The target is a YdhG-like domain-containing protein from the Terrabacteria group.

Target sequence: MSEILKPYQTVDEYMQQLPEDTLVFMLTVRETLQKTLPQAKEKISWSMPTFWDKKNIIHFAAHKNHMGLYPGVDAIIHFAYRLKGYKTSKGAIQFKYNEKIPLDLIADIAKWCYETGNHP

Starting nanobody, numbered sequentially along the chain: QVQLVESGGGLVQAGDSLTLSCAASGRTLILALLGWFRQHPGKEREFVASIARFLGTTYYADSVKGRFTISRDDVKNMVYLQMNSLKPEDTAVYYCAAGTGLTNIRSPESYAYWGQGTQVTVSS

Predicted complex (target, then binder):
Amino acid sequence: MSEILKPYQTVDEYMQQLPEDTLVFMLTVRETLQKTLPQAKEKISWSMPTFWDKKNIIHFAAHKNHMGLYPGVDAIIHFAYRLKGYKTSKGAIQFKYNEKIPLDLIADIAKWCYETGNHP
Amino acid sequence: QVQLVESGGGLVQAGDSLTLSCAASGRTLILALLGWFRQHPGKEREFVASIARFLGTTYYADSVKGRFTISRDDVKNMVYLQMNSLKPEDTAVYYCAAGTGLTNIRSPESYAYWGQGTQVTVSS
Repeated sequence: MSEILKPYQTVDEYMQQLPEDTLVFMLTVRETLQKTLPQAKEKISWSMPTFWDKKNIIHFAAHKNHMGLYPGVDAIIHFAYRLKGYKTSKGAIQFKYNEKIPLDLIADIAKWCYETGNHP
Repeated sequence: QVQLVESGGGLVQAGDSLTLSCAASGRTLILALLGWFRQHPGKEREFVASIARFLGTTYYADSVKGRFTISRDDVKNMVYLQMNSLKPEDTAVYYCAAGTGLTNIRSPESYAYWGQGTQVTVSS
């Protein structure tokens, strides 16, 4: 799932352990999600950075060569057309660090999860 | 491993404008949030403005909204505070601050790195 990290209890602690190039990608996504979900709190859930408001909304985590976004199966089905060209699995989407970050897509997925109550 | 150096403070008259600058050096890539606090004599530091690094989202204290503008230049590693329509109540030491997270952006405890401060004095 994520890379092997030292123990962390907060999203800040998680991010501070990441390599620099991975960190830029992850912080950009984190900032986008915070702006999209201003009422949500950040927490660690399932060992991943998570946006939460009464329930988990969406998770995201760093892997060696990509970020994993975890909006849940229903979100992946709903956004299937826009997810052409991305690797997906059950409940997860891969975004490679060496490609442009599709920030609008990530924001739309997160907003949809929040507004519809479809969660991972 | 991060140093912050403020400049641009001074003595001005009410209604004047002033631009504060903050130069960041060292391991600046880990900084997610850059901002300004101010400290009135005998008071605790209070939030003025901050800017998130990657999307450039800005946050302001109510007392400065519409008068102050925060901006940044990532090429030069600079953060600026443009202060317009200055009032005597704006007199304070202004501190540049930086944090690695986006939580509790208005709280000084969320900022790990601080400059030494620059005095702004606004006379009547």

All structures and binding outcomes here are computer predictions, not measurements.

The first mutant combines L to N at position 29 with A to I at position 32, and the modelled interaction gets much stronger. In CDR1, L29 lay against target E20 and V24, whereas N29 meets L23. A32 had no consistent partner, but the larger I32 reaches target R30 and E31, plausibly covering their aliphatic stems. In CDR3, T100 gains contact with target D12 and a backbone hydrogen bond to Q34, while L102 trades E31 for K35. Neither replacement can be credited alone, and both pass into the current lead.

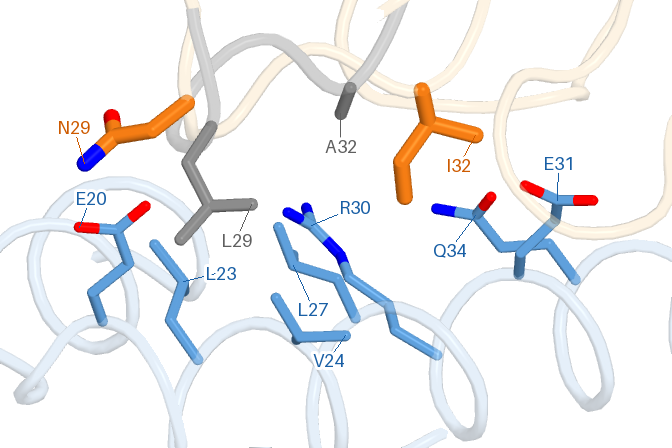
L to N at position 29 and A to I at position 32, with old side chains gray, new ones orange, and target residues, including L23, R30 and E31, blue. Only one of the repeated predictions is pictured each time, with dashes for its possible hydrogen bonds; some don't hold up in repeat predictions, and the text doesn't count them.

Pairing A to E at position 52 with F to L at position 54 is predicted to destabilize the complex severely. In the lead's CDR2, A52 touches target E31, and F54 covers L27, T28 and E31. The mutant cannot be placed reliably on the target. Charge repulsion from E31 or loss of the aromatic surface could each be responsible.

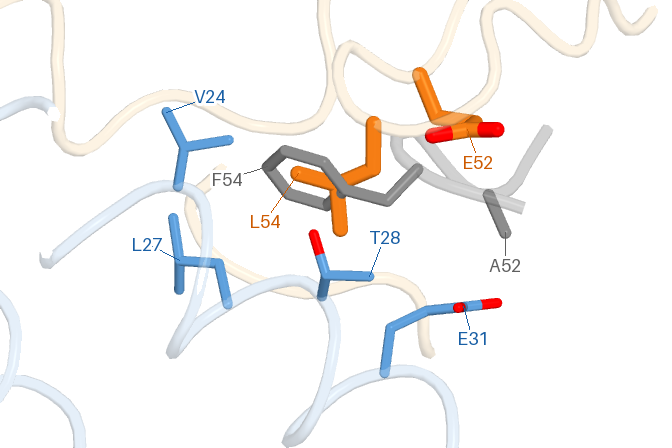
A to E at position 52 and F to L at position 54, with target L27, T28 and E31.

With A to V at position 52 alone, predicted binding is sharply reduced. Again no dependable arrangement emerges. Valine adds no charge, so the likely difficulty is space: alanine's methyl group may be all that fits beside target E31.

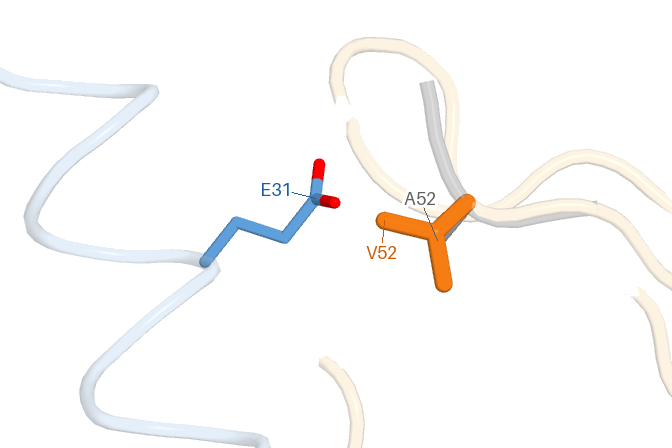
A to V at position 52, overlaid on the lead's pose beside target E31.

The replacement I to L at position 32 is predicted to be very harmful. Leucine keeps isoleucine's contacts with target R30 and E31 and adds L27. Binder L102 gains a backbone hydrogen bond to Q34 but loses K35. These contacts do not explain so large a drop, though isoleucine's branch near the backbone may fit better.

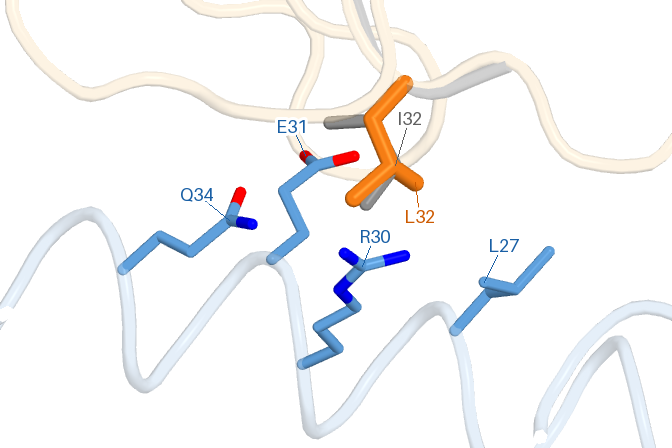
I to L at position 32, with target L27, R30, E31 and Q34.

After I to L at position 30, the modelled interaction gets far weaker. I30 in CDR1 rests on target M15 and Q16, while leucine keeps Q16 and exchanges M15 for L23. CDR3 shifts its contacts too: T100 stops nestling against D12 and moves its backbone hydrogen bond from Q34 to R30, and L102 swaps K35 for E31. A small change of shape appears to alter how the whole binder sits.

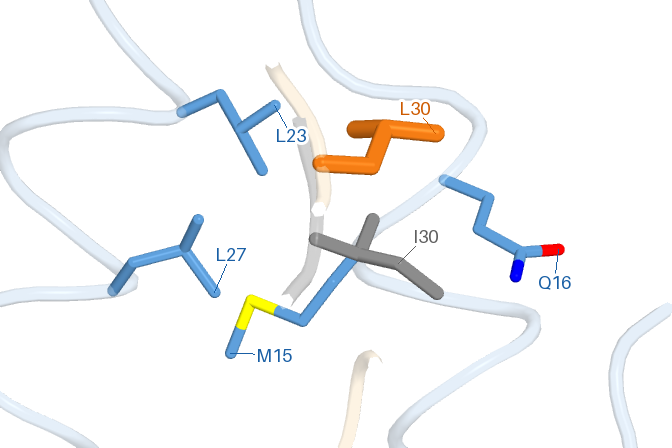
I to L at position 30, with target M15, Q16, L23 and L27.

Changing T to N at position 57 greatly reduces predicted binding. T57 in CDR2 forms a hydrogen bond with target K35, which asparagine only grazes, and binder R53 loses its backbone hydrogen bond to E31. Asparagine can accept hydrogen bonds, but probably holds its oxygen in the wrong place here.

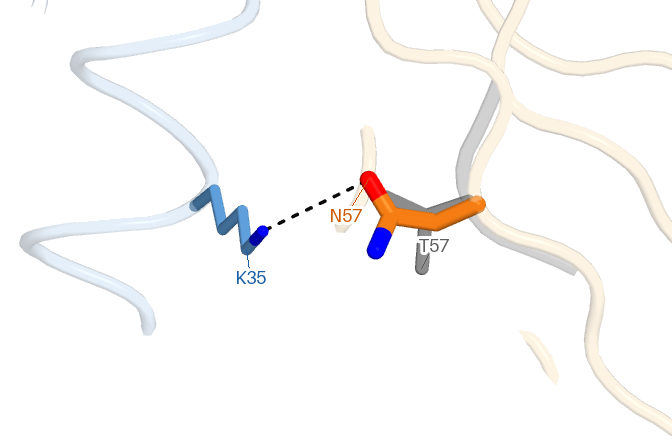
T to N at position 57, beside target K35.

The next mutant, G to K at position 101, is predicted to be strongly destabilizing. The CDR3 glycine only brushes target Q34. Lysine brushes Q34 and E42 without forming a salt bridge, and neighboring binder L102 loses K35. The long side chain may disturb the loop while gaining little in return.

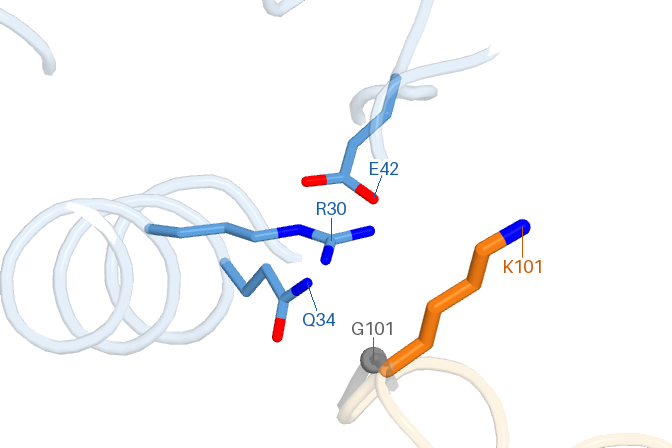
G to K at position 101, with target R30, Q34 and E42.

Predicted binding is reduced by L to Y at position 102. Leucine in this CDR3 position leans on target Q34 and K35, but tyrosine finds no lasting partner. Binder I32 gains L27, which evidently does not compensate. A compact aliphatic group seems to suit these side-chain stems better than a broad, rigid ring.

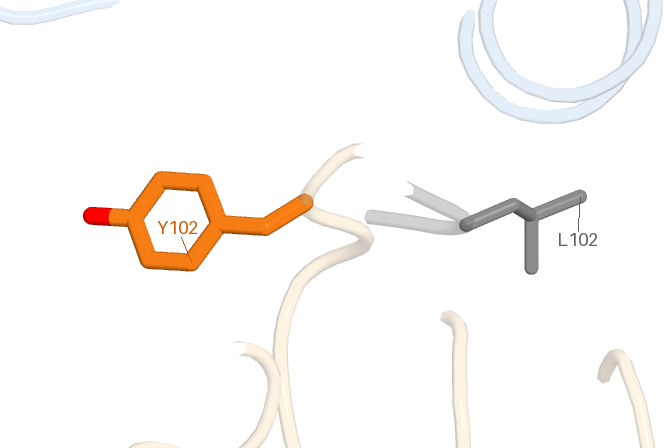
L to Y at position 102, with the lead overlaid on the mutant's pose and no target residue near enough to draw.

For L to G at position 55, the prediction is a large loss of binding. L55 in CDR2 lies against target E31 and hydrogen bonds to it through the backbone. With glycine, the model settles on no trustworthy complex. The backbone group remains, so the likely causes are lost side-chain contact and a floppier loop.

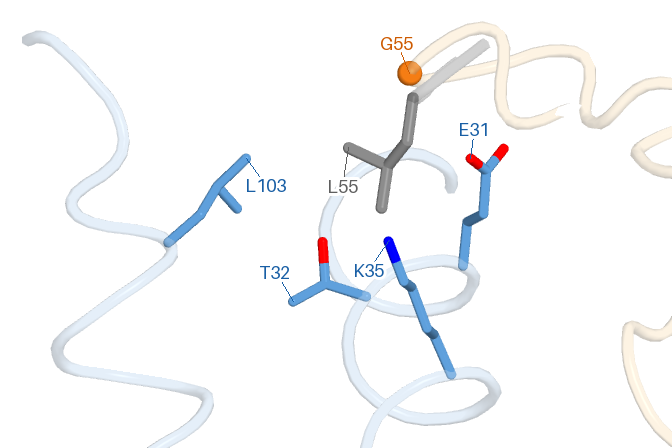
L to G at position 55, overlaid on the lead's pose near target E31, T32 and K35.

Making A to N at position 52 leaves the modelled interaction much weaker. The binder docks differently, and asparagine has no stable contact in place of alanine's with target E31. Every larger residue tried here, whether acidic, nonpolar or neutral and polar, has fared badly, which points to a size limit.

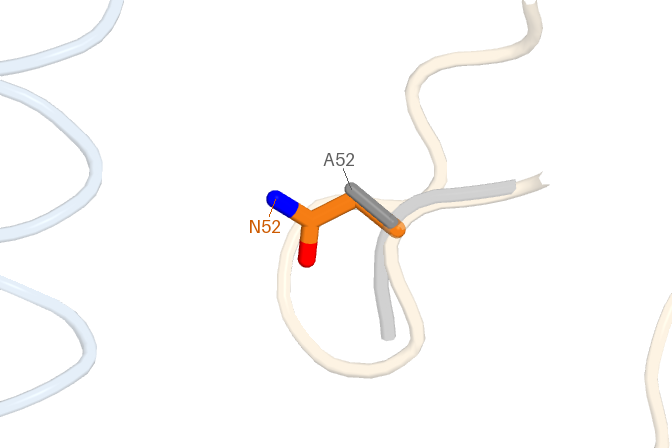
A to N at position 52, with the lead overlaid on the mutant's pose and no target residue near enough to draw.

With T to R at position 103, predicted binding is improved. The CDR3 threonine only skims target P38 and A40, whereas arginine lies along K41 in the adjoining strand. Both R103 and K41 are positive, so the benefit presumably comes from reach and contact between their long stems. Binder I30 also gains L23, and L102 gains a backbone hydrogen bond to Q34. This mutant becomes the current lead.

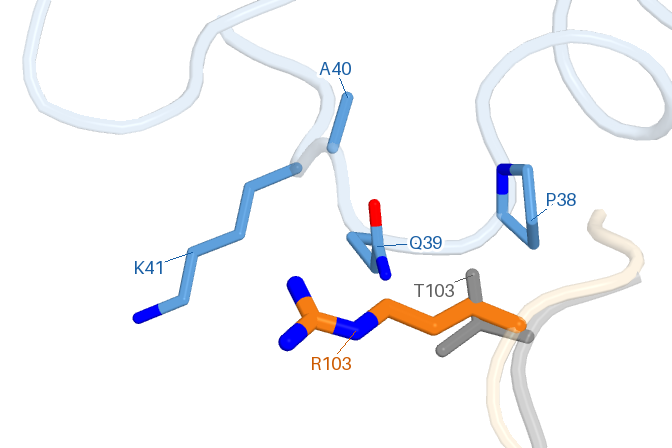
T to R at position 103, with target P38, Q39, A40 and K41.

Together, L to I at position 55 and G to E at position 56 are predicted to be highly harmful. In the lead's CDR2, L55 contacts target E31 and T32, and G56 sits at the edge of E31. No convincing binding mode survives. Isoleucine may fit poorly, or glutamate may strain the turn and repel E31, but this pair cannot separate those effects.

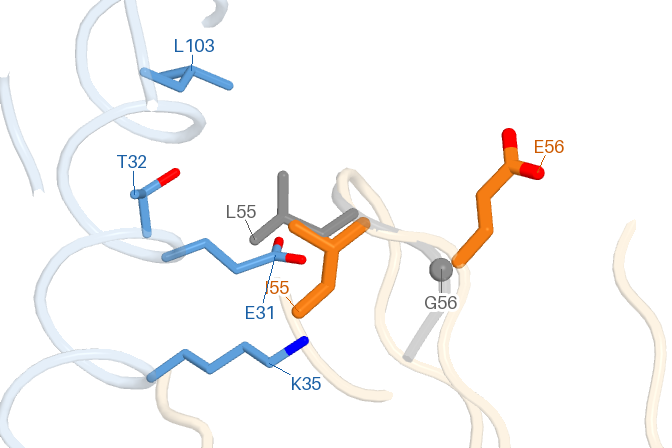
L to I at position 55 and G to E at position 56, with target E31, T32 and K35.

The modelled interaction weakens greatly with F to Y at position 54. Tyrosine retains the contacts with target L27, T28 and E31, including the backbone hydrogen bond. However, binder R53 loses its own backbone bond to E31, and I30 loses L23. The added hydroxyl may be awkward to accommodate, nudging the surrounding loops out of place.

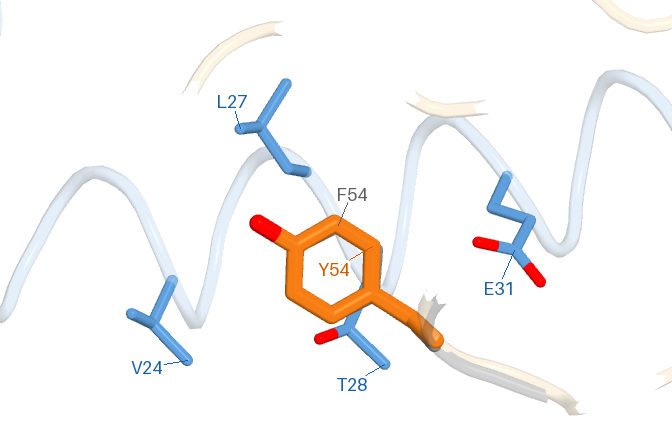
F to Y at position 54, with target V24, L27, T28 and E31.

A mutant carrying R to H at position 27 and T to Q at position 100 is predicted to destabilize the complex considerably. R27 in CDR1 reaches target Q16, but the shorter histidine holds no regular contact. Q100 still touches and hydrogen bonds to D12, yet lacks T100's backbone bond to Q34. Binder I30 also loses M15 and L23, and R103 loses K41. Either replacement could be behind these scattered losses.

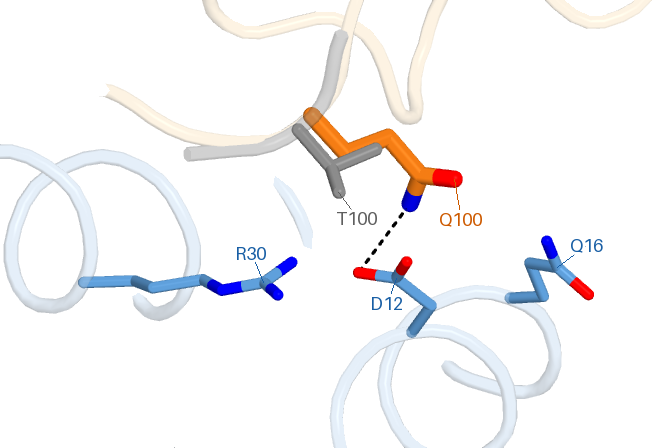
T to Q at position 100, with target D12, Q16 and R30.

Reversing the charge with R to E at position 103 cuts predicted binding sharply. Arginine's close contact with target K41 gives way to glancing ones with A40, K41 and E42. Binder I30 loses M15, though L55 gains K35. Glutamate might seem a natural partner for lysine, but no salt bridge appears, perhaps because it is too short or is repelled by E42.

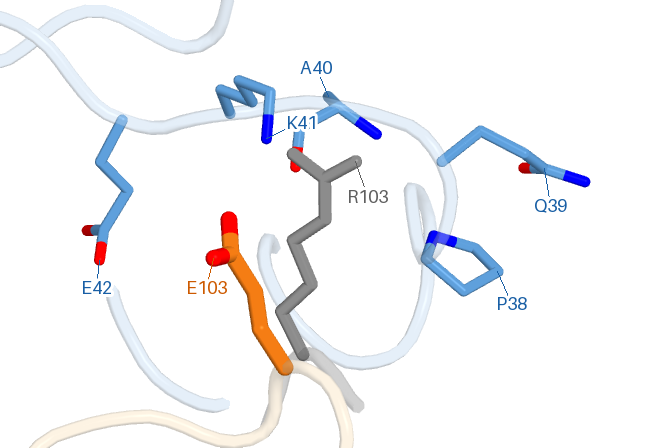
R to E at position 103, with target A40, K41 and E42.

When the replacement is L to M at position 55, the modelled interaction becomes far weaker. Methionine preserves leucine's contacts with target E31 and T32 and extends to K35, but binder I30 loses M15 and L23. The longer chain may tilt the binder, so that a local gain costs contacts in another loop.

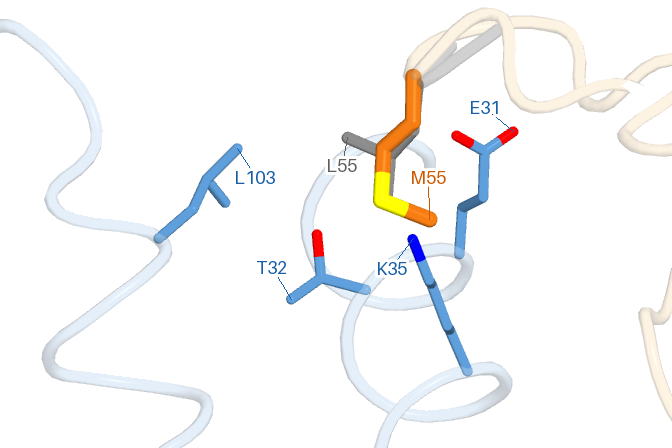
L to M at position 55, with target E31, T32 and K35.

Trimming T to A at position 57 is predicted to do substantial harm. Without the hydroxyl, the hydrogen bond to target K35 disappears, and binder I30 also loses L23. Asparagine gave up the same bond, which strengthens the inference that it matters.

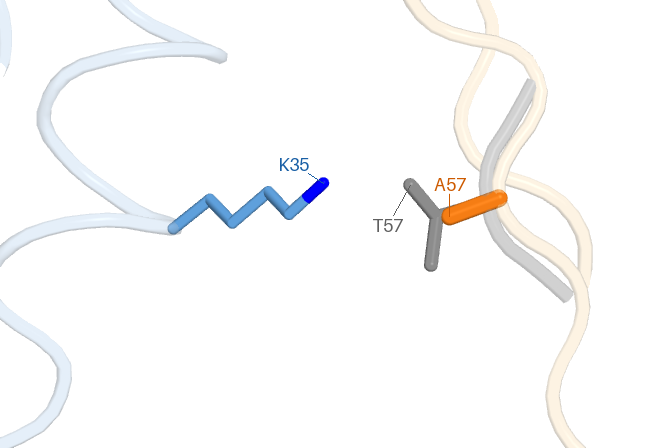
T to A at position 57, beside target K35.

The replacement G to S at position 101 is predicted to be helpful. Serine, like glycine, makes only faint contact with target Q34, so the contacts do not account for the gain. It may stiffen CDR3 without the bulk that lysine brought. The replacement is kept in the current lead.

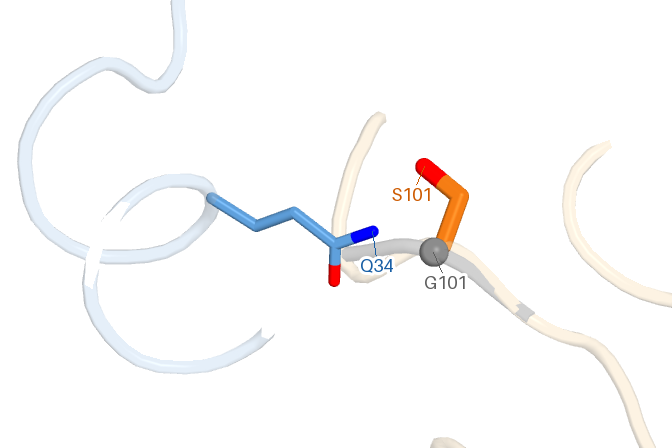
G to S at position 101, beside target Q34.

The best design overall carries N29, I32, S101 and R103. Its predicted binding is far stronger than that of the starting nanobody, and its interface is modelled with confidence.

Final sequence: QVQLVESGGGLVQAGDSLTLSCAASGRTNILILLGWFRQHPGKEREFVASIARFLGTTYYADSVKGRFTISRDDVKNMVYLQMNSLKPEDTAVYYCAAGTSLRNIRSPESYAYWGQGTQVTVSS

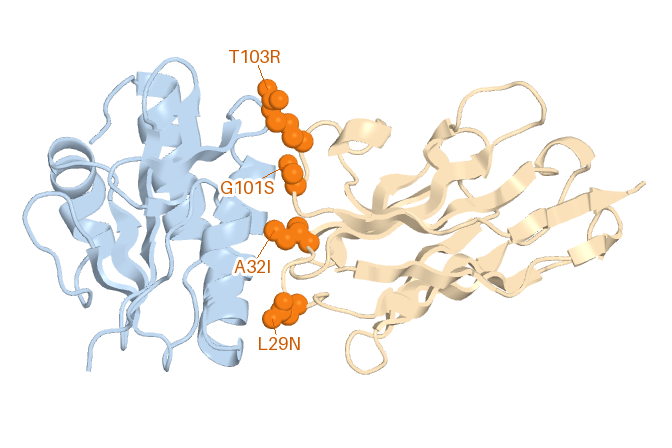
The whole final complex, with the target pale blue, the binder pale orange, and side chains that differ from the start as orange spheres.

The predictions favor a binder fitted closely around the target helix bearing L27, E31, Q34 and K35. Target E31 is central, taking hydrogen bonds from the backbones of binder R53, F54 and L55. In CDR2, the preference is for tiny alanine at 52, an aromatic ring without a hydroxyl at 54, leucine at 55, and threonine at 57 to bond with target K35.

In CDR1, isoleucine is favored over leucine both at 30, against target M15, Q16 and L23, and at 32, against L27, R30 and E31. Binder R27 bonds to the backbone of Q16 and N29 touches L23, although neither was tested alone. In CDR3, the favored design has T100 bonding to target D12 and Q34, a small serine at 101, and leucine at 102 against Q34 and K35. A long arginine at 103 lies along K41 and bonds to the backbone of A40.

The predictions argue against enlarging position 52, removing the side chain at 55 or the hydroxyl at 57, and placing a ring at 102. They also discourage adding a charge, as at 101 or 103, merely because an opposite one lies nearby. Even conservative replacements deserve caution on this surface, where exact shape seems to matter and a change in one loop often costs modelled contacts in another.